# A nanobody against an HNH domain-containing protein

Our target was an HNH domain-containing protein: MSRYNRYMSKLQSDTDCCFFCGSPRMLEWHHIFGAANKKNSEKYGLMVRLCHNCHNEPPHGVHHNAELMRSLRRHGQIVFEETHSREEFRKIFGRNYIEAD

Our starting nanobody, numbered sequentially along its chain: EVQLVESGGGLVQPGGSLRLSCAASGFTFRSYFDSWVRQAPGKGLEWIGRINSYGFAQYNPSLESLVTISRDNSKNTLYLQMNSLRAEDTATYYCAREEWGDDSDRPVPVYWGQGTTVTVSS

Folding the sequences together gives this model.
């Protein structure tokens, strides 16, 4: 068991590879909800492992691709709501990423 | 052993739609993407797109508006939805399972189906 895997993920069963592309190389932890919500992402396992290319490399890395970032956040909310309510998500993370319809 | 079997091909009229299926079976080792690739008669392979096990897809930009790739993990099946079909979409369509190589910057198709033929004609 690798001690370098300091976080847990509810989104990803195998954290020894990139969530998007499966690469085992140059993996970095990505907080699904960053900034003020970094600690909440850590607490609830809303974390994924991303290779450098999928994390930060323009133009396709998640930090350079707003559509992909929103899709990932939507997926994170869906996973959170498997064990918590939508209202609880809104109270903790401050917005809703899932459309009503 | 990994086996991939495409189905759903046939004759469609221009402007029509078609959904192809790829039933996957067998052991997978370090594979992460399943992809669709096509080959028009007398032409080379054209990559359509790929989808990972969590449902996130990537597309050939020239085809992105015409196709949707999805998967059903409970059936171990992936799908290719094609809309507004044109004569130039006539091809044999393959599904493939991609794996990361030790020296590769990209996953590559390793396991291939035998293909299903789509003919778009009046």
């Amino acid at each position: 068991m690798s001690r370098y895997n300091r976080y847990m993920s509810k989104l990803q069963s195998d954290t020894d590879c990139c969530f998007f592309c499966g690469s085992p190389r140059m993996l970095e932890w990505h907080h699904i909800f960053g900034a003020a919500n970094k600690k909440n992402s850590e607490k609830y396992g809303l974390m994924v492992r991303l290779c450098h290319n999928c994390h930060n490399e323009p133009p396709h890395g998640v930090h350079h691709n707003a559509e992909l970032m929103r899709s990932l956040r939507r997926h994170g909310q869906i996973v959170f709501e498997e064990t918590h309510s939508r209202e609880e998500f809104r109270k903790i993370f401050g917005r809703n990423y899932i459309e009503a319809d | 052993e990994v086996q991939l079997v495409e189905s759903g091909g046939g004759l469609v009229q221009p402007g029509g739609s078609l959904r192809l299926s790829c039933a996957a079976s067998g052991f997978t080792f370090r594979s992460y993407f399943d992809s669709w690739v096509r080959q028009a008669p007398g032409k080379g392979l054209e990559w359509i797109g790929r989808i990972n096990s969590y449902g996130f897809a990537q597309y050939n930009p020239s085809l992105e508006s015409l196709v949707t790739i999805s998967r059903d993990n409970s059936k171990n099946t992936l799908y290719l939805q094609m809309n507004s079909l044109r004569a130039e979409d006539t091809a044999t369509y393959y599904c493939a399972r991609e794996e990361w190589g030790d020296d590769s910057d990209r996953p590559v198709p390793v396991y291939w189906g035998q293909g299903t033929t789509v003919t778009v004609s009046s």

The structures and effects that follow were predicted by a structural model, and although plausible, none was verified by measurement.

## CDR2 and the target loop around F19

We began with R50M in the binder's CDR2, where the arginine had no lasting contact with the target. The mutant was predicted to bind more tightly and became the best design so far. The methionine only grazed target F20 and C21, but binder S31 gained contact with target C17, and binder S31 and Q58 formed hydrogen bonds to the target backbone. Removing a long, charged side chain may have let the surfaces settle together.

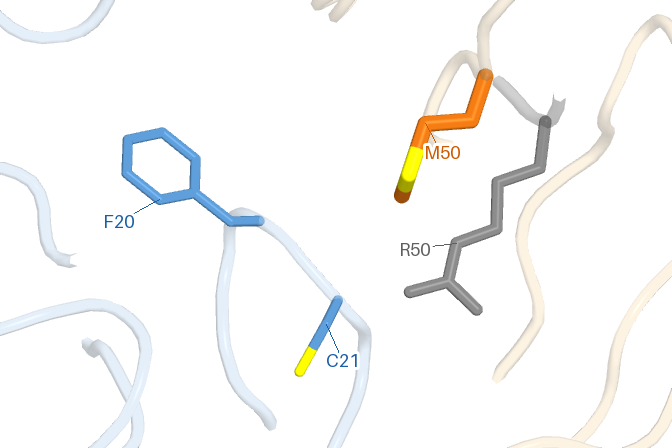
R50M beside target F20 and C21, with the old side chain in gray, the new in orange and the target residues in blue. Only one of the repeated predictions is pictured each time, with dashes for its possible hydrogen bonds; some don't hold up in repeat predictions, and the text doesn't count them.

With M50 in place, next came N52I, replacing an asparagine that hydrogen-bonded to the backbone of target F19. This was expected to hurt badly. No reliable binding arrangement emerged, perhaps because isoleucine's side chain cannot make that bond.

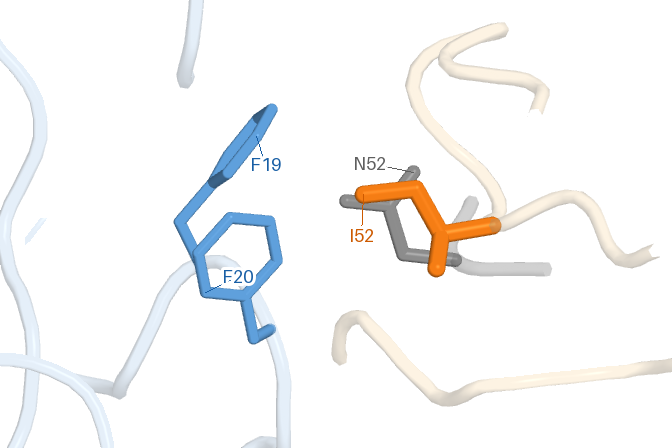
N52I beside target F19 and F20.

N52F exchanged the same asparagine, and its bond to target F19, for an aromatic ring. Predicted binding was far weaker, and the complex was again uncertain. Both results suggested that this position needed a small, polar partner for the target backbone.

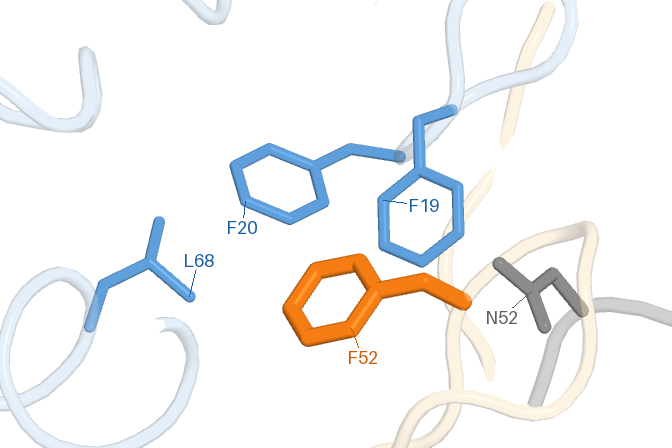
N52F with target F19, F20 and L68.

## The aromatic side chains

Now consider F33W, Y54M and F56S together. Binder F33 had rested against target C21, while Y54 touched target Q12 and F19 and hydrogen-bonded to the backbone of S13 and D14. Binder F56 lay in a largely hydrophobic patch joining target loop residues F19 and F20 to helical residues L68, S71, L72 and H75.

The combination was predicted to impair binding severely, and the nanobody could not be placed with confidence. Serine probably left that patch uncovered, though any of the changes could have contributed.

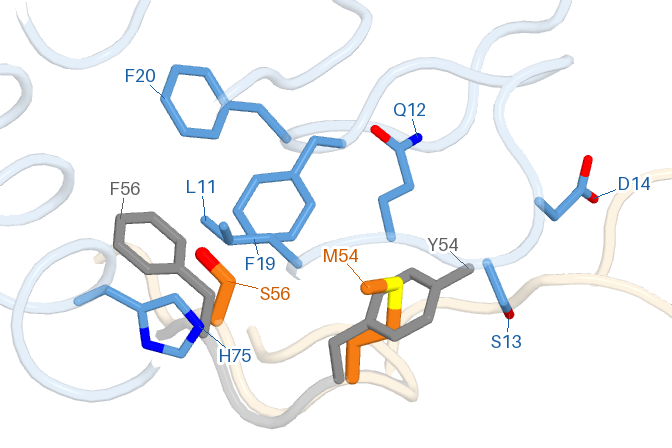
F56S and Y54M laid onto the earlier design's pose, near target Q12, F19, F20 and H75.

Another mutant paired Y54M with W100R in CDR3. The tyrosine had held the target backbone at S13 and D14; the tryptophan lay along target C21 through P24 and hydrogen-bonded to the C21 backbone. This pair was expected to hurt greatly. With no dependable structure, we could only infer that flexible chains were poor substitutes for broad rings.

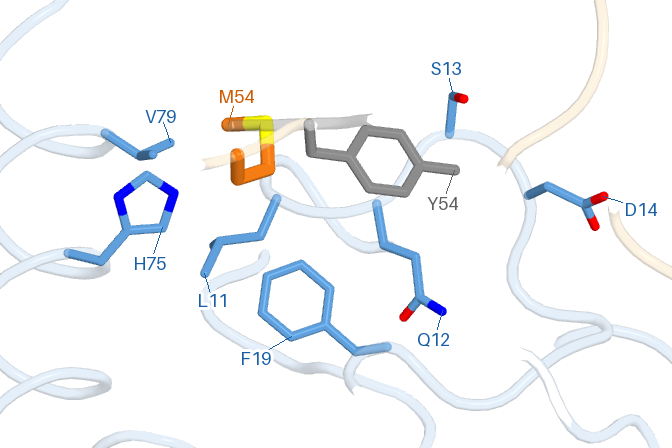
Y54M with target L11 through D14, F19 and H75.

What about F33L, F56E and W100F? The original rings had met target C21, the hydrophobic patch and the C21 to P24 stretch, respectively. The mutant was predicted to bind far more weakly, and its contacts remained unresolved. Burying a glutamate among nonpolar residues would be costly, but the smaller side chains at 33 and 100 may also have mattered.

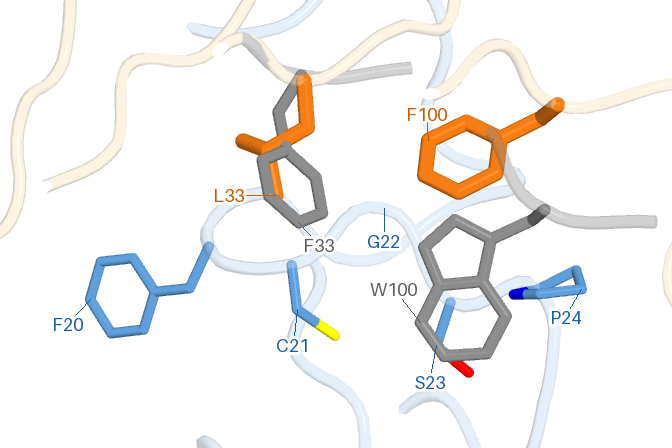
W100F and F33L superimposed on the earlier design's pose, along target F20 through P24.

## CDR3 and CDR1

Then came S31H, W100Y and S104A. Binder S31, in CDR1, had touched target C17 and bonded to the G22 backbone. In CDR3, W100 covered target C21 through P24, and the backbone of S104 hydrogen-bonded to target R25.

These changes were predicted to impair binding. H31 kept the contact with target C17 and bonded to D14, but Y100 lost target C21, and A104 only brushed target P24 and R25. The losses in CDR3 plausibly outweighed the new hydrogen bond.

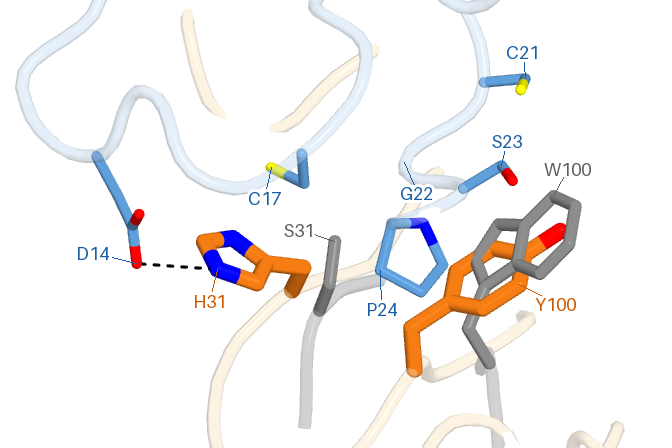
W100Y and S31H with target D14, C17 and C21 through P24.

E98L, G101D and P107L all altered CDR3 residues that lacked persistent target contacts. This mutant was predicted to bind much more tightly, and all three changes joined M50 in the best design so far.

Only L107 reached the target, at C21. Binder F33 extended its contact to target F20 and G22, S31 traded its earlier contacts for a hydrogen bond to target D14, and binder Q58 lost touch with target L68. Added nonpolar contact or a reshaped loop could explain the gain, but no single change could take the credit.

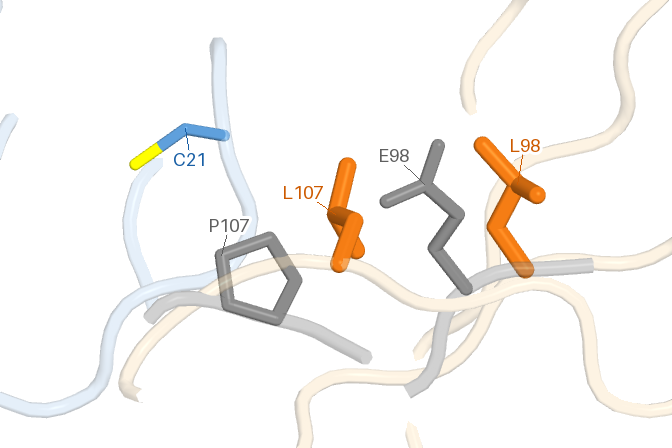
P107L and E98L with target C21.

## The rings facing target F19 through G22

On that new background came F33Y, Y54V and F56D. Binder F33 now covered target F20 through G22, Y54 had added target L11 to its contacts, and F56 still occupied the hydrophobic patch. The trio was expected to hurt severely. It yielded no trustworthy complex; losing the tyrosine's hydrogen bonds and putting charge into the patch were both possible causes.

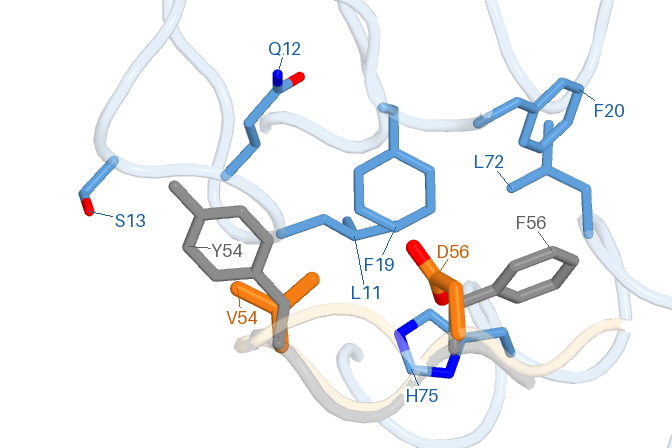
F56D and Y54V laid onto the earlier design's pose, near target Q12, F19, F20 and L72.

F33Y alone added just a hydroxyl to the ring facing target F20 through G22. The prediction was for weaker binding. The tyrosine hydrogen-bonded to the backbone of target C18 and G22 but lost contact with F20. New hydrogen bonds need not pay for themselves: these may not have offset the lost packing and the cost of shedding water.

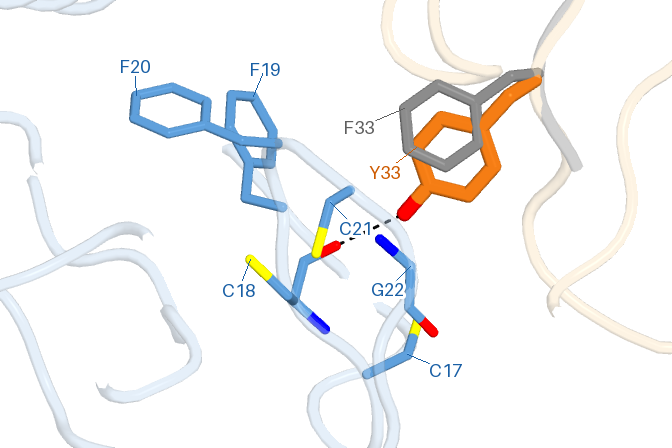
F33Y against target C17 through G22.

F33V with F56Y shortened the side chain against target F20 through G22 and added a hydroxyl to the ring in the hydrophobic patch. Together they were predicted to impair binding greatly. No clear placement was found, so the cause could have been a gap left by valine, a poorly accommodated hydroxyl, or both.

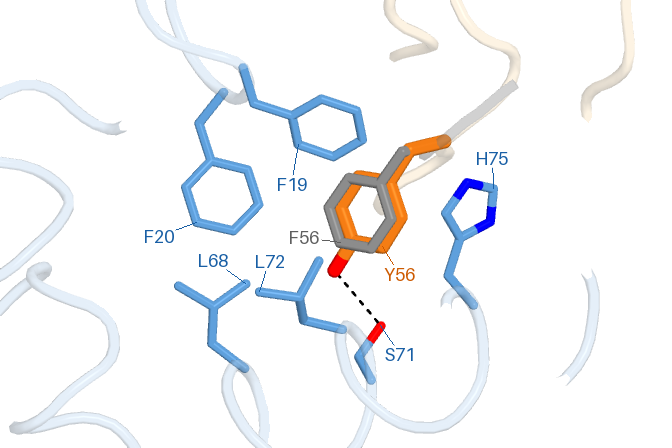
F56Y among target F19, F20, L68, S71, L72 and H75.

## The loop and helix contacts

Back in CDR3, L107I replaced the leucine touching target C21 with its isomer. Predicted binding was about the same, so leucine stayed. Isoleucine only skimmed target C21 and G22, and binder W100 stopped resting against C21, which suggested some tolerance in the packing here.

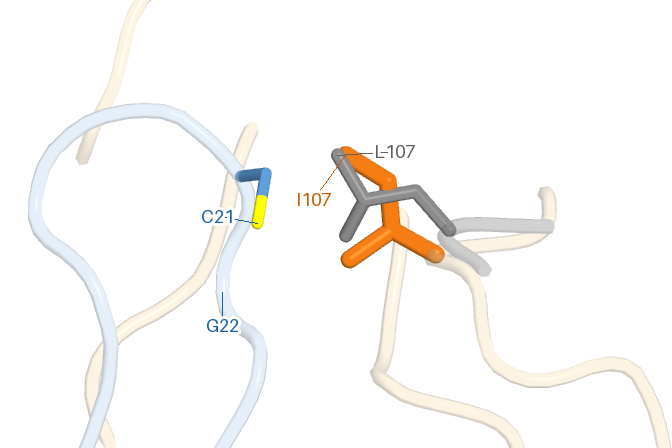
L107I beside target C21 and G22.

F56K and D105W replaced the ring in the hydrophobic patch and a CDR3 aspartate that formed a salt bridge with target R25. The mutant was predicted to bind much more weakly. Its geometry was uncertain, but lysine probably suited the patch poorly, and tryptophan could not preserve the salt bridge.

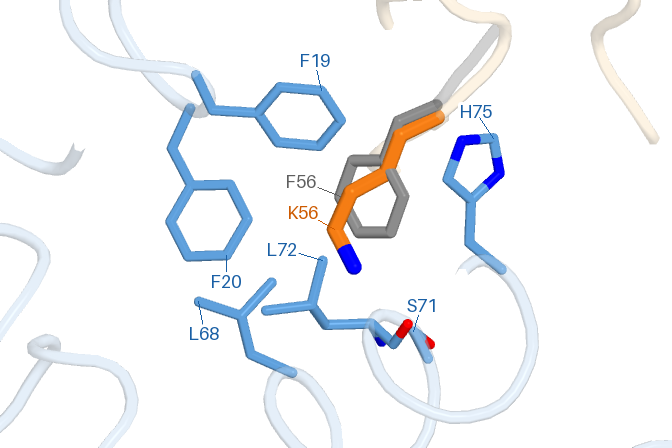
F56K superimposed on the earlier design's pose, near target F19, F20, L68 and L72.

G55Q and F56V changed neighbors in CDR2: a glycine lightly touching target H75, and the ring spanning the target's loop and helix. They were expected to hurt considerably, and no convincing complex emerged. Valine may have been too short to span the patch, or glutamine may have strained the binder's loop.

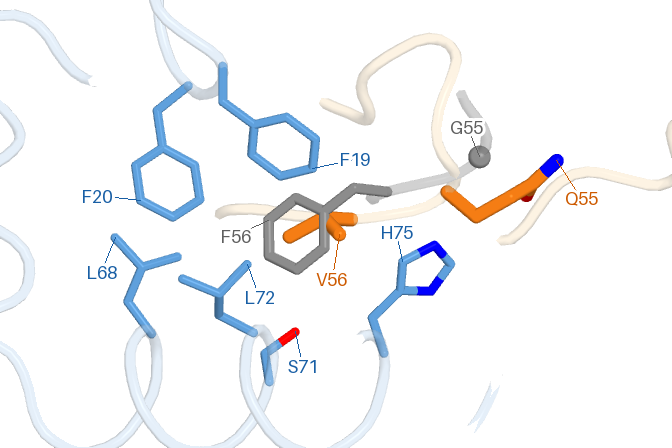
F56V and G55Q with target F19, F20, L72 and H75.

Next, F33R and Y54F altered the ring over target F20 through G22 and the tyrosine bonded to the target's S13 and D14 backbone. Binding was predicted to be far weaker. R33 bonded to the backbone of target F19 and F20 but gave up C21 and G22. F54 still touched the target but made no hydrogen bonds, and binder S31 and Q58 lost theirs too. The new bonds apparently could not make up for this wider disruption.

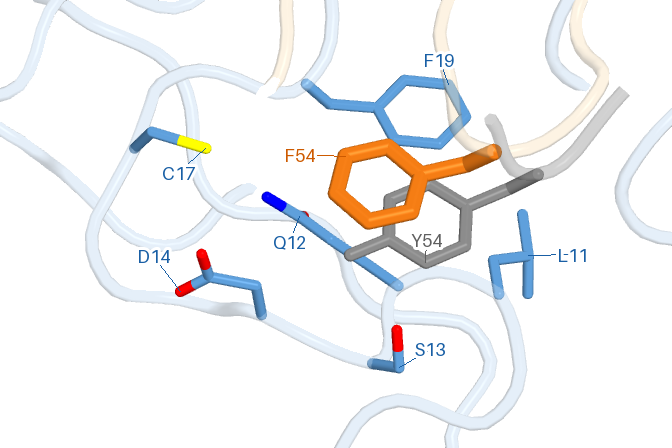
Y54F with target L11 through D14, C17 and F19.

G55S and D102K replaced residues with only glancing contacts, G55 with target H75 and D102 with target P24 and R25. This pair was expected to help, and both changes were kept. S55 still just grazed target H75, K102 had no stable contact, and binder Y54 gained a hydrogen bond to target S13. That bond may have contributed, but the changed residues' own contacts did not explain the result.

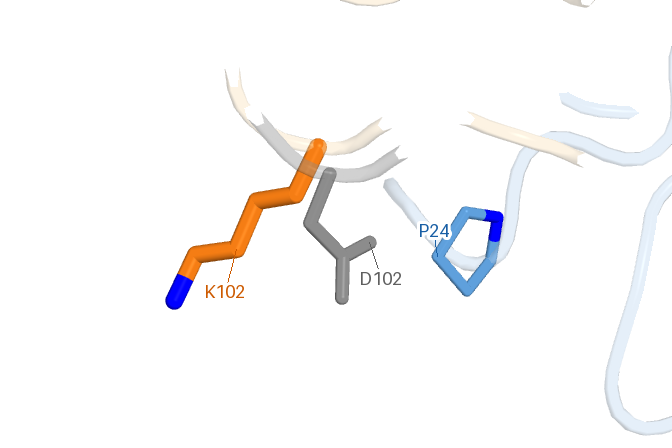
D102K near target P24.

## The interface as a whole

The best design overall carried R50M, G55S, E98L, G101D, D102K and P107L, and was predicted to bind far more tightly than the start.

Its sequence was: EVQLVESGGGLVQPGGSLRLSCAASGFTFRSYFDSWVRQAPGKGLEWIGMINSYSFAQYNPSLESLVTISRDNSKNTLYLQMNSLRAEDTATYYCARLEWDKDSDRLVPVYWGQGTTVTVSS

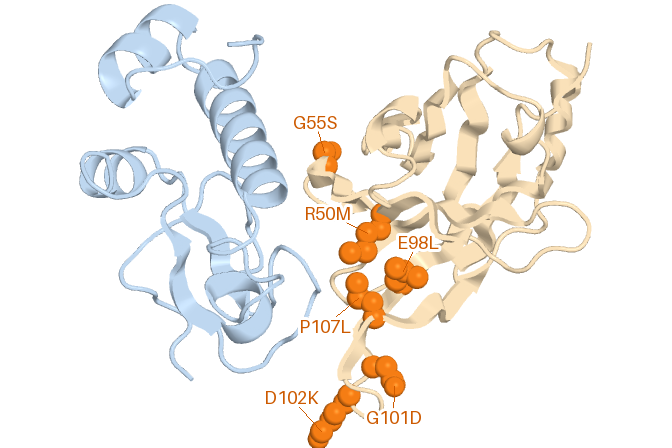
The final complex, with the target in pale blue, the binder in pale orange and side chains that differ from the start as orange spheres.

So what did this target want? The predictions favored aromatic side chains on the binder: F56 across the hydrophobic patch, F33 over target F20 through G22, Y54 beside target L11 through D14, and W100 along target C21 through P24. Of these, only F33 was changed alone. Binder N52 and Q58 supplied amides for the target backbone, while S31 bonded to target D14 and the acidic D105 paired with target R25. Near target C21, the predictions preferred methionine to arginine at binder position 50 and accepted either leucine or isoleucine at 107.

They disfavored hydrophobic replacements for N52, a hydroxyl on F33, and combinations that shrank the central rings or swapped them for charges. The favored designs kept that aromatic core and its backbone hydrogen bonds, and varied the surrounding positions that had made little contact.